Scientist: The target is the Vir protein from Legionella, possibly just one domain of it: MYQETMSSSSSDIRKAERRIDLLFSKFAAFYGHVWRSQFKDEVFLKFAKKEWQEALSEFADSVLTKAILNCRDFYELPPTLPQLMQCCRQIKKQTTFHVVKEGYVPANKELVESCLQRCKEFLGR

The starting minibinder is: SDALEDIVAALLRVVLQPGATEENVQDEARAKYMFEGGEDPDMPEVRYKIRRLAEIVMETVREYLQ

Computed backbone of the complex, before any changes:
Amino acid sequence: MYQETMSSSSSDIRKAERRIDLLFSKFAAFYGHVWRSQFKDEVFLKFAKKEWQEALSEFADSVLTKAILNCRDFYELPPTLPQLMQCCRQIKKQTTFHVVKEGYVPANKELVESCLQRCKEFLGR
Amino acid sequence: SDALEDIVAALLRVVLQPGATEENVQDEARAKYMFEGGEDPDMPEVRYKIRRLAEIVMETVREYLQ
Repeated sequence: MYQETMSSSSSDIRKAERRIDLLFSKFAAFYGHVWRSQFKDEVFLKFAKKEWQEALSEFADSVLTKAILNCRDFYELPPTLPQLMQCCRQIKKQTTFHVVKEGYVPANKELVESCLQRCKEFLGR
Repeated sequence: SDALEDIVAALLRVVLQPGATEENVQDEARAKYMFEGGEDPDMPEVRYKIRRLAEIVMETVREYLQ
């Protein structure tokens, strides 16, 4: 496995730390006491940040940012680490290959109704 | 609109984006089932339904574009 140590400098390490600090601050703002009560112990908080930093290190900043905002928009309670990682994996996969190659294809009413009817037929509705 | 209409609309938005992959559509189906469908997406029967819904929408769009 190519380790980040080849590209890691003091600046890179500080960026990774700031990224996790920002994540923890955002979730504290989104979820308030529900989030903060999980990390009252400063020693545990530092340990948790290290674990989350390691687990999330494989995801680009843009992927993580979108995942955090999806949590804000869809989850009333803060995610567990595995739940956040799953969100990141879903977003990461959205960037690879295309059913529609190029250009704009509108979702007209006939296409929407055709998709819906076929899905209803599959579900026995 | 009911949950199926919302799921189909969300899937269609993903499928119609330039660059959307089969995995993108499958992941959106799972995400929408988790939040709007009310079923546990990790159950085997639900996984199958999710996969088939995504496949149906992708197939319908491919036929439409031909």

The structures here are models, so every effect on binding is a prediction and none is measured.

What happens with tyrosine in place of the binder's Leu12 and alanine in place of Leu53?

Colleague: The variant ranks lower, and no reliable pose emerges. Leu12, in helix 1, rested against the target's Leu111, Val112 and Cys115, and Leu53, in helix 3, against Cys119 and Leu123. Tyrosine may crowd its site, or alanine may leave a gap.

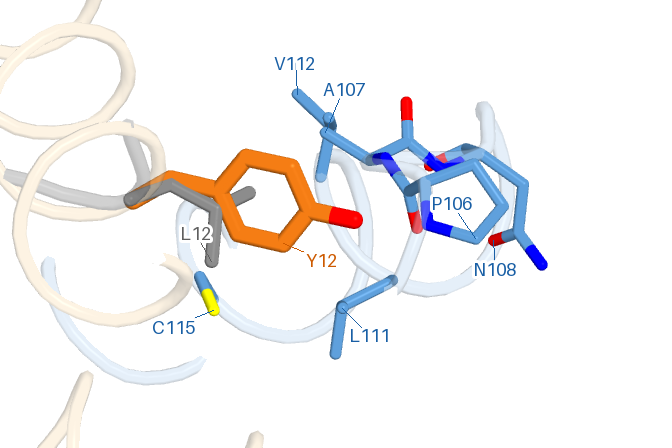
Tyrosine in place of Leu12, overlaid on the earlier pose near Leu111, Val112 and Cys115, with the old side chain gray, the new one orange and target residues blue. The close-ups each come from a single predicted structure, whose polar contacts are dashed; the description keeps to bonds found in a majority of the models.

Scientist: And glutamine in place of Asn24, with aspartate in place of Glu63?

Colleague: Both are predicted to be tolerated, with little change. Neither amide at position 24, in helix 2, steadily contacts the target, and the shorter acid in helix 3 keeps the salt bridge to the target's Arg118.

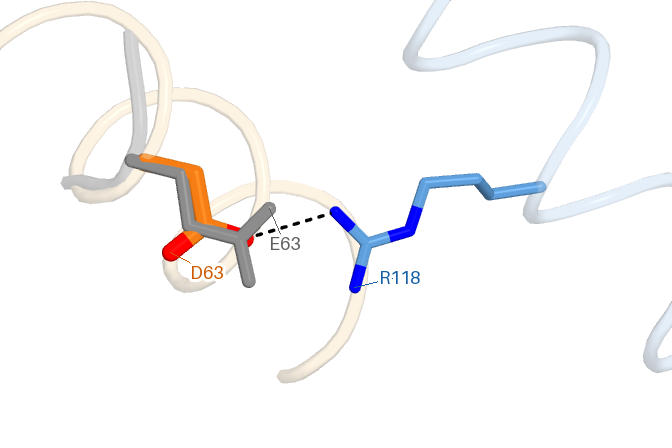
Aspartate in place of Glu63 beside target Arg118, with the old binder overlaid on the new pose.

Scientist: What about valine in place of Leu12, methionine in place of Arg52 and leucine in place of Thr60?

Colleague: The modelled interface improves greatly, making this the working design. Val12 keeps leucine's partners. In helix 3, Met52 still meets the target's Phe122, while Leu60 gives up threonine's hydrogen bond to Arg118 but lies against it and Cys115. The pose shifts, and the binder's Gln17 gains a hydrogen bond to the target's His98 backbone. Nonpolar side chains plausibly suit this surface, though no single mutation can be credited.

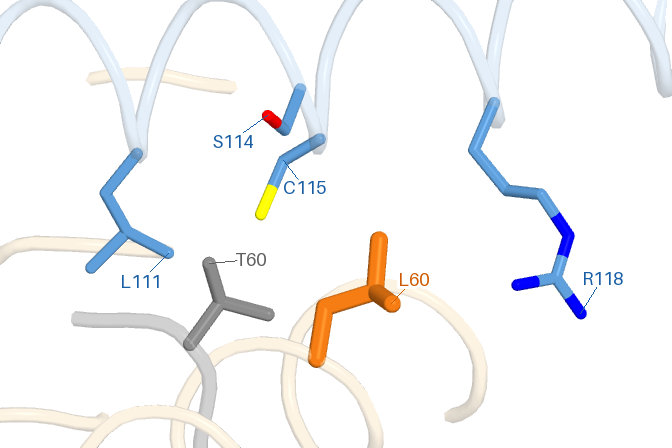
Leucine in place of Thr60, with target Leu111, Ser114, Cys115 and Arg118.

Scientist: Suppose we put leucine back in place of Val12, with glutamate in place of Asn24 and serine in place of Leu60?

Colleague: Predicted affinity is much lower. Leu12 touches the same residues, but Glu24 loses the contact Asn24 had acquired with the target's Phe97, and the shifted pose costs Gln17 its His98 bond. Ser60 hydrogen-bonds to Arg118 but leaves Cys115, suggesting that this bond is no substitute for nonpolar contact.

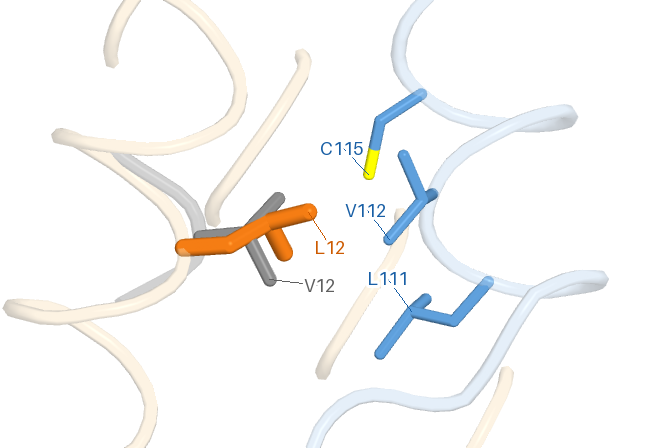
Leucine in place of Val12 near target Leu111, Val112 and Cys115, with the old binder overlaid on the new pose.

Scientist: How does asparagine in place of Asp42 fare, with methionine in place of Leu53?

Colleague: The pair is predicted to diminish binding. Met53 still meets the target's Cys119, but neutralizing loop residue 42 removes a salt bridge to Arg72, which may outweigh relieving repulsion from nearby Asp73. The binder's Gln17 also loses its bonds to the target's backbone.

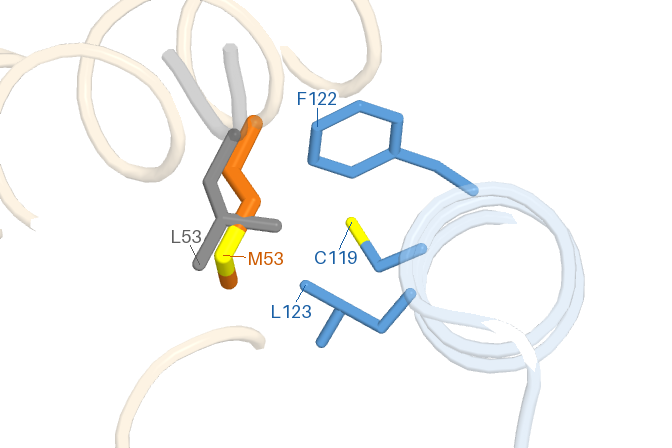
Methionine in place of Leu53, with target Cys119, Phe122 and Leu123.

Scientist: And glutamate in place of Val8, arginine in place of Phe35 and leucine in place of Val57?

Colleague: That ranks far lower, with no dependable pose. Val8 and Val57 both touched the target's Cys115, while Phe35, in helix 2, nestled against Leu22, Leu64 and Ile68. Burying charges in these greasy patches is probably costly, and the larger Leu57 may contribute.

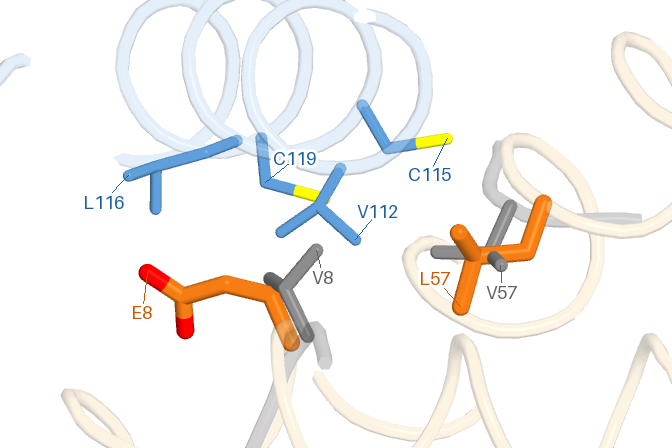
Glutamate in place of Val8 and leucine in place of Val57, overlaid on the earlier pose near target Val112, Cys115, Leu116 and Cys119.

Scientist: What does asparagine in place of Asp27 do, alongside glutamine in place of Glu59?

Colleague: The modelled interface deteriorates sharply. The amides keep the shapes but lose the charges, and with them the salt bridges from helix 2 to the target's Lys66 and from helix 3 to Arg118. Gln17's backbone bonds disappear too, so the cost may be more than electrostatic.

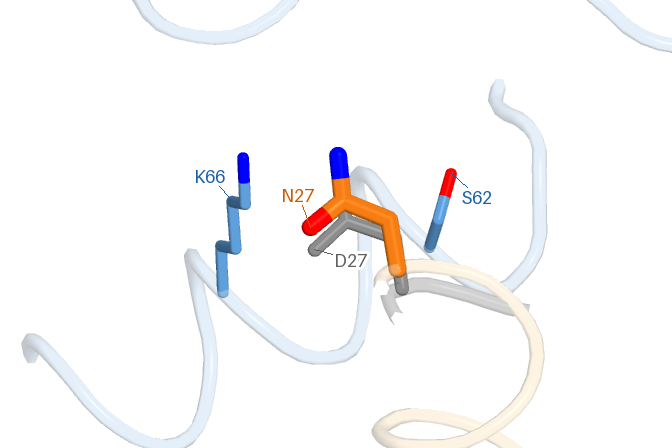
Asparagine in place of Asp27, with target Ser62 and Lys66.

Scientist: What about glutamate in place of Pro18 and phenylalanine in place of Met34?

Colleague: This is predicted to be advantageous and becomes the working design. Loop position 18 only grazes the target's Phe97 either way. Phe34, in helix 2, keeps methionine's contacts with Lys26, Thr65, Ile68 and Leu69 and adds Leu22, so the ring may fill that site better.

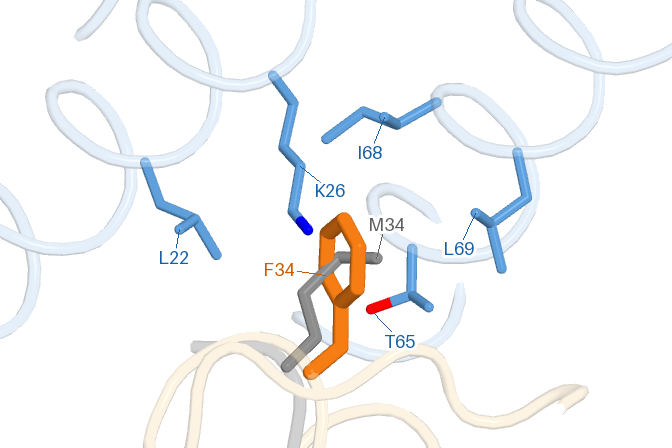
Phenylalanine in place of Met34, with target Leu22, Lys26, Thr65, Ile68 and Leu69.

Scientist: Then alanine in place of Phe34, leucine in place of Pro41 and tryptophan in place of Tyr64?

Colleague: The combination is predicted to be very damaging. Ala34 loses all the ring's contacts, and Leu41 loses the loop proline's contact with the target's Leu69. Trp64 still meets Leu111, so the emptied patch around Leu69 is the likelier cause.

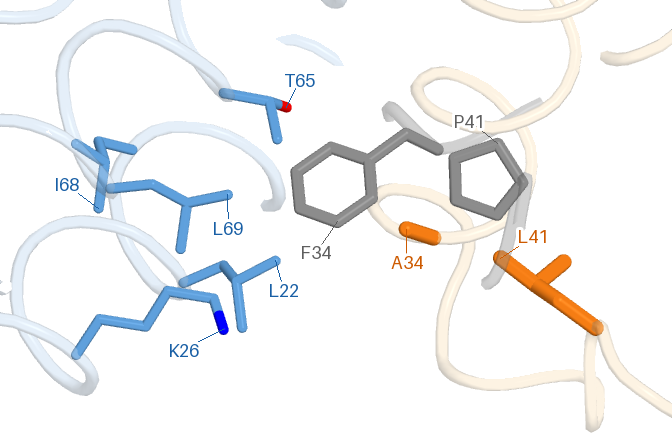
Alanine in place of Phe34 and leucine in place of Pro41, with target Leu22, Lys26, Thr65, Ile68 and Leu69.

Scientist: How about glutamate in place of Ala9, valine in place of Gly37 and alanine in place of Val61?

Colleague: Predicted affinity is higher, and all three carry forward into the working design. Glu9, in helix 1, still touches the target's Val112, Val37 has no steady partner, and Ala61 only brushes Leu111. These contacts hardly explain the gain, though elsewhere the binder's Leu4 reaches Cys119, Val8 reaches Val112, and Gly38's backbone bonds to Lys26.

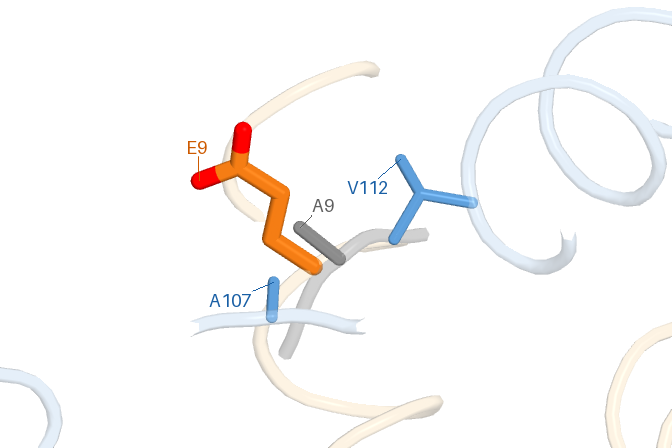
Glutamate in place of Ala9, with target Ala107 and Val112.

Scientist: And leucine in place of Glu9, with glutamate in place of Asp40?

Colleague: That variant ranks lower. Leu9 still meets the target's Val112, and Glu40 keeps the loop's salt bridge to Arg72. The cost may be indirect, since the binder's Val8 leaves Val112 and Pro41 leaves Leu69.

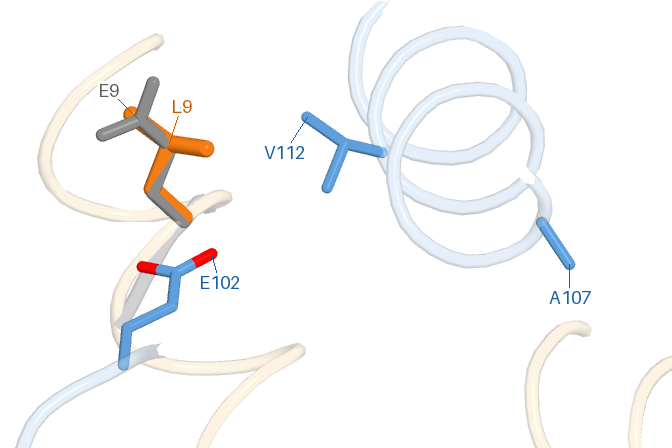
Leucine in place of Glu9, with target Glu102, Ala107 and Val112.

Scientist: What follows from lysine in place of Glu9, leucine in place of Phe34 and glutamine in place of Pro41?

Colleague: Predicted binding falls steeply. Lys9 stays against the target's Val112, but the pose shifts, Leu34 retains only Leu22, and Gln41 loses Leu69. Being hydrophobic may not suffice at position 34, although Pro41 is again replaced along with it.

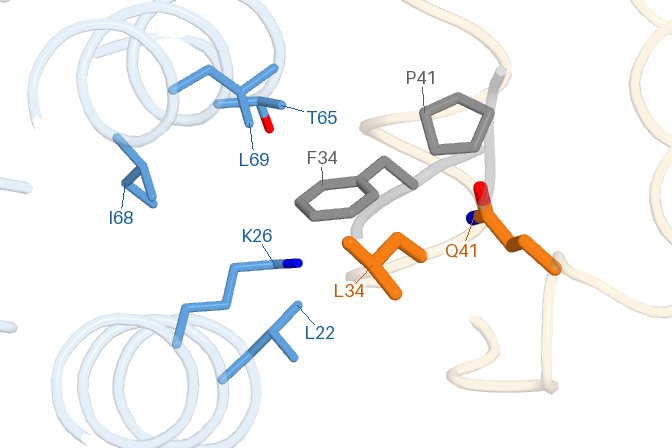
Leucine in place of Phe34 and glutamine in place of Pro41, with target Leu22, Lys26, Thr65, Ile68 and Leu69.

Scientist: What about glutamate in place of Asp27 and leucine in place of Tyr64?

Colleague: The ranking is about the same, and the working design stays. Glu27 preserves the salt bridge to the target's Lys66. Leu64, near the end of helix 3, keeps Leu111 but loses tyrosine's hydrogen bond to Asn108, which seems dispensable.

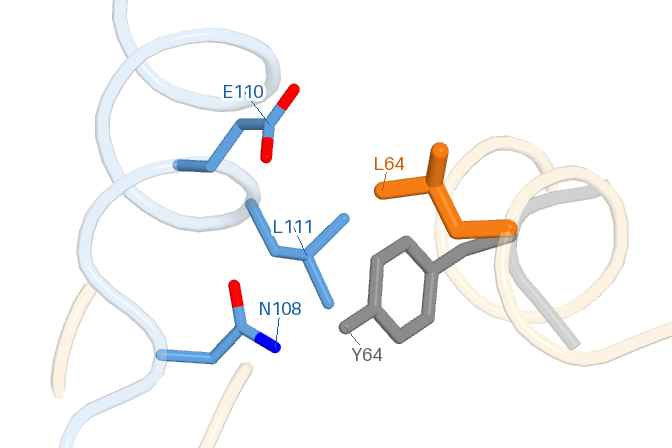
Leucine in place of Tyr64, with target Asn108, Glu110 and Leu111.

Scientist: And lysine in place of Arg13, with serine in place of Lys49?

Colleague: The modelled interface deteriorates. Lys13, in helix 1, keeps the charge but loses arginine's contact with the target's Glu102. Ser49, in helix 3, scarcely reaches Phe122 and Leu123, where lysine's long carbon chain lay. Reach may matter at both positions.

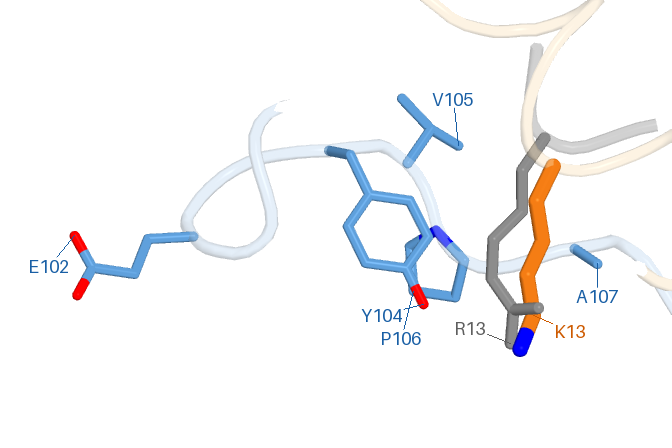
Lysine in place of Arg13, with target Glu102, Tyr104 and Val105.

Scientist: Suppose tryptophan goes in place of both Asp6 and Arg13, and lysine in place of Ala20?

Colleague: That is predicted to diminish binding greatly. Trp6 meets the target's Lys15, Lys20 keeps Phe97, and Trp13 trades Glu102 for Val99. The binder's Val14 and Gln17 lose Val99, and Gln17 its His98 bond, so the bulky ring may be displacing useful contacts.

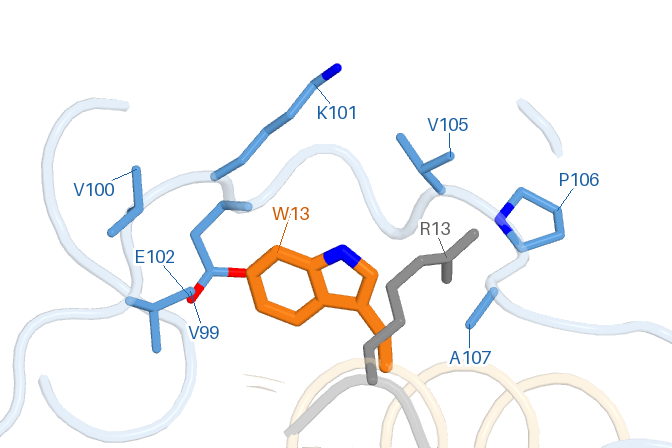
Tryptophan in place of Arg13, with target Val99, Val100 and Glu102.

Scientist: How does arginine in place of Glu9 fare, with glutamate in place of Gln17?

Colleague: Predicted affinity is lower. Arg9 still touches the target's Val112, but loop residue 17 keeps only Phe97, losing its bonds to the His98 and Val100 backbone. Glutamine's amide can donate hydrogen bonds and glutamate's carboxylate cannot, a plausible reason. Binder salt bridges to the target's Asp61 and Arg18 also vanish.

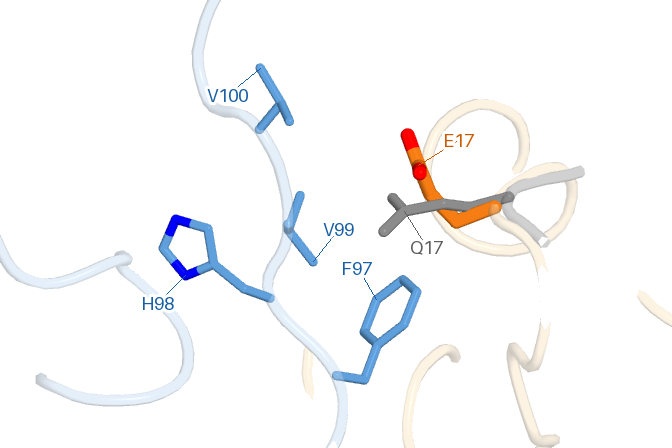
Glutamate in place of Gln17, with target Phe97, His98, Val99 and Val100.

Scientist: And tryptophan in place of both Asn24 and Tyr48?

Colleague: It ranks much lower. Trp24 meets the target's His98 instead of Phe97, and Trp48, in helix 3, loses Phe122. The pose shifts and the binder's Leu4 leaves Leu116 and Lys120, suggesting that the larger rings fit poorly.

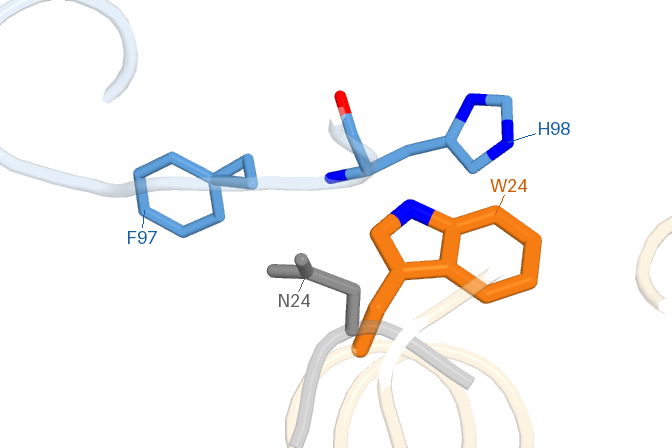
Tryptophan in place of Asn24, with target Phe97 and His98.

Scientist: What about leucine in place of Glu5, phenylalanine in place of Asn24 and tyrosine in place of Ala61?

Colleague: These are predicted to be highly damaging together. In a shifted pose, Leu5 trades the target's Leu116 for Cys119, Lys120 and Leu123, while the binder's Leu4 loses Leu116, Cys119 and Lys120. Phe24 moves to His98 and Tyr61 to Tyr104. Helix 1 appears to slip out of register.

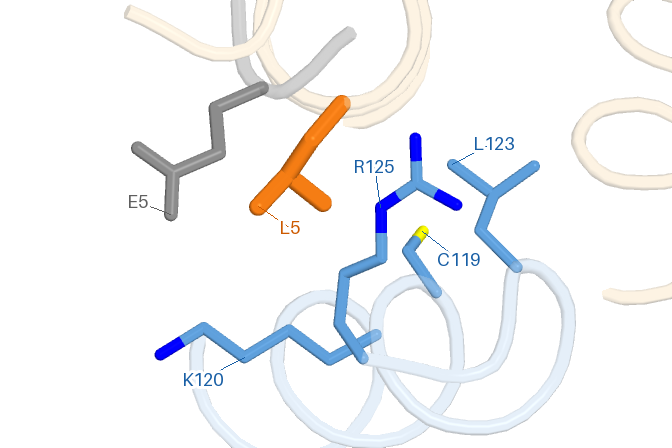
Leucine in place of Glu5 near target Cys119, Lys120, Leu123 and Arg125, with the old binder overlaid on the new pose.

Scientist: Which design is best overall?

Colleague: The one carrying Glu9, Val12, Glu18, Phe34, Val37, Met52, Leu60 and Ala61. It ranks far above the start, with a confidently predicted interface: SDALEDIVEALVRVVLQEGATEENVQDEARAKYFFEVGEDPDMPEVRYKIRMLAEIVMELAREYLQ

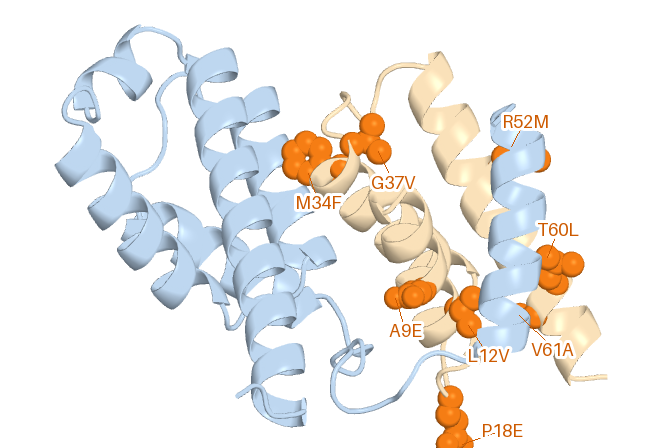
The whole final complex, with the target pale blue, the binder pale orange and side chains that differ from the start as orange spheres.

Scientist: So what does this target want from a binder?

Colleague: The predictions favor nonpolar cover of the target's helix from Leu111 to Leu123, using the binder's Leu4, Val8, Val12, Met52, Leu53, Ile56, Val57 and Leu60, with Tyr48 and Lys49 against Phe122. They favor phenylalanines at binder positions 34 and 35 for the patch around the target's Leu22 and Ile68, with Pro41 alongside. The binder's Gln17 supplies an amide for the target's loop backbone, and Arg13 reaches Glu102. Acids at binder positions 27, 40, 42 and 59 suit the target's Lys66, Arg72 and Arg118.

Since the mutations came in groups, individual roles remain inferences. Still, the predictions argue against burying charges, neutralizing those acids, shrinking Phe34, or adding bulky rings at binder positions 12, 13, 24 and 61.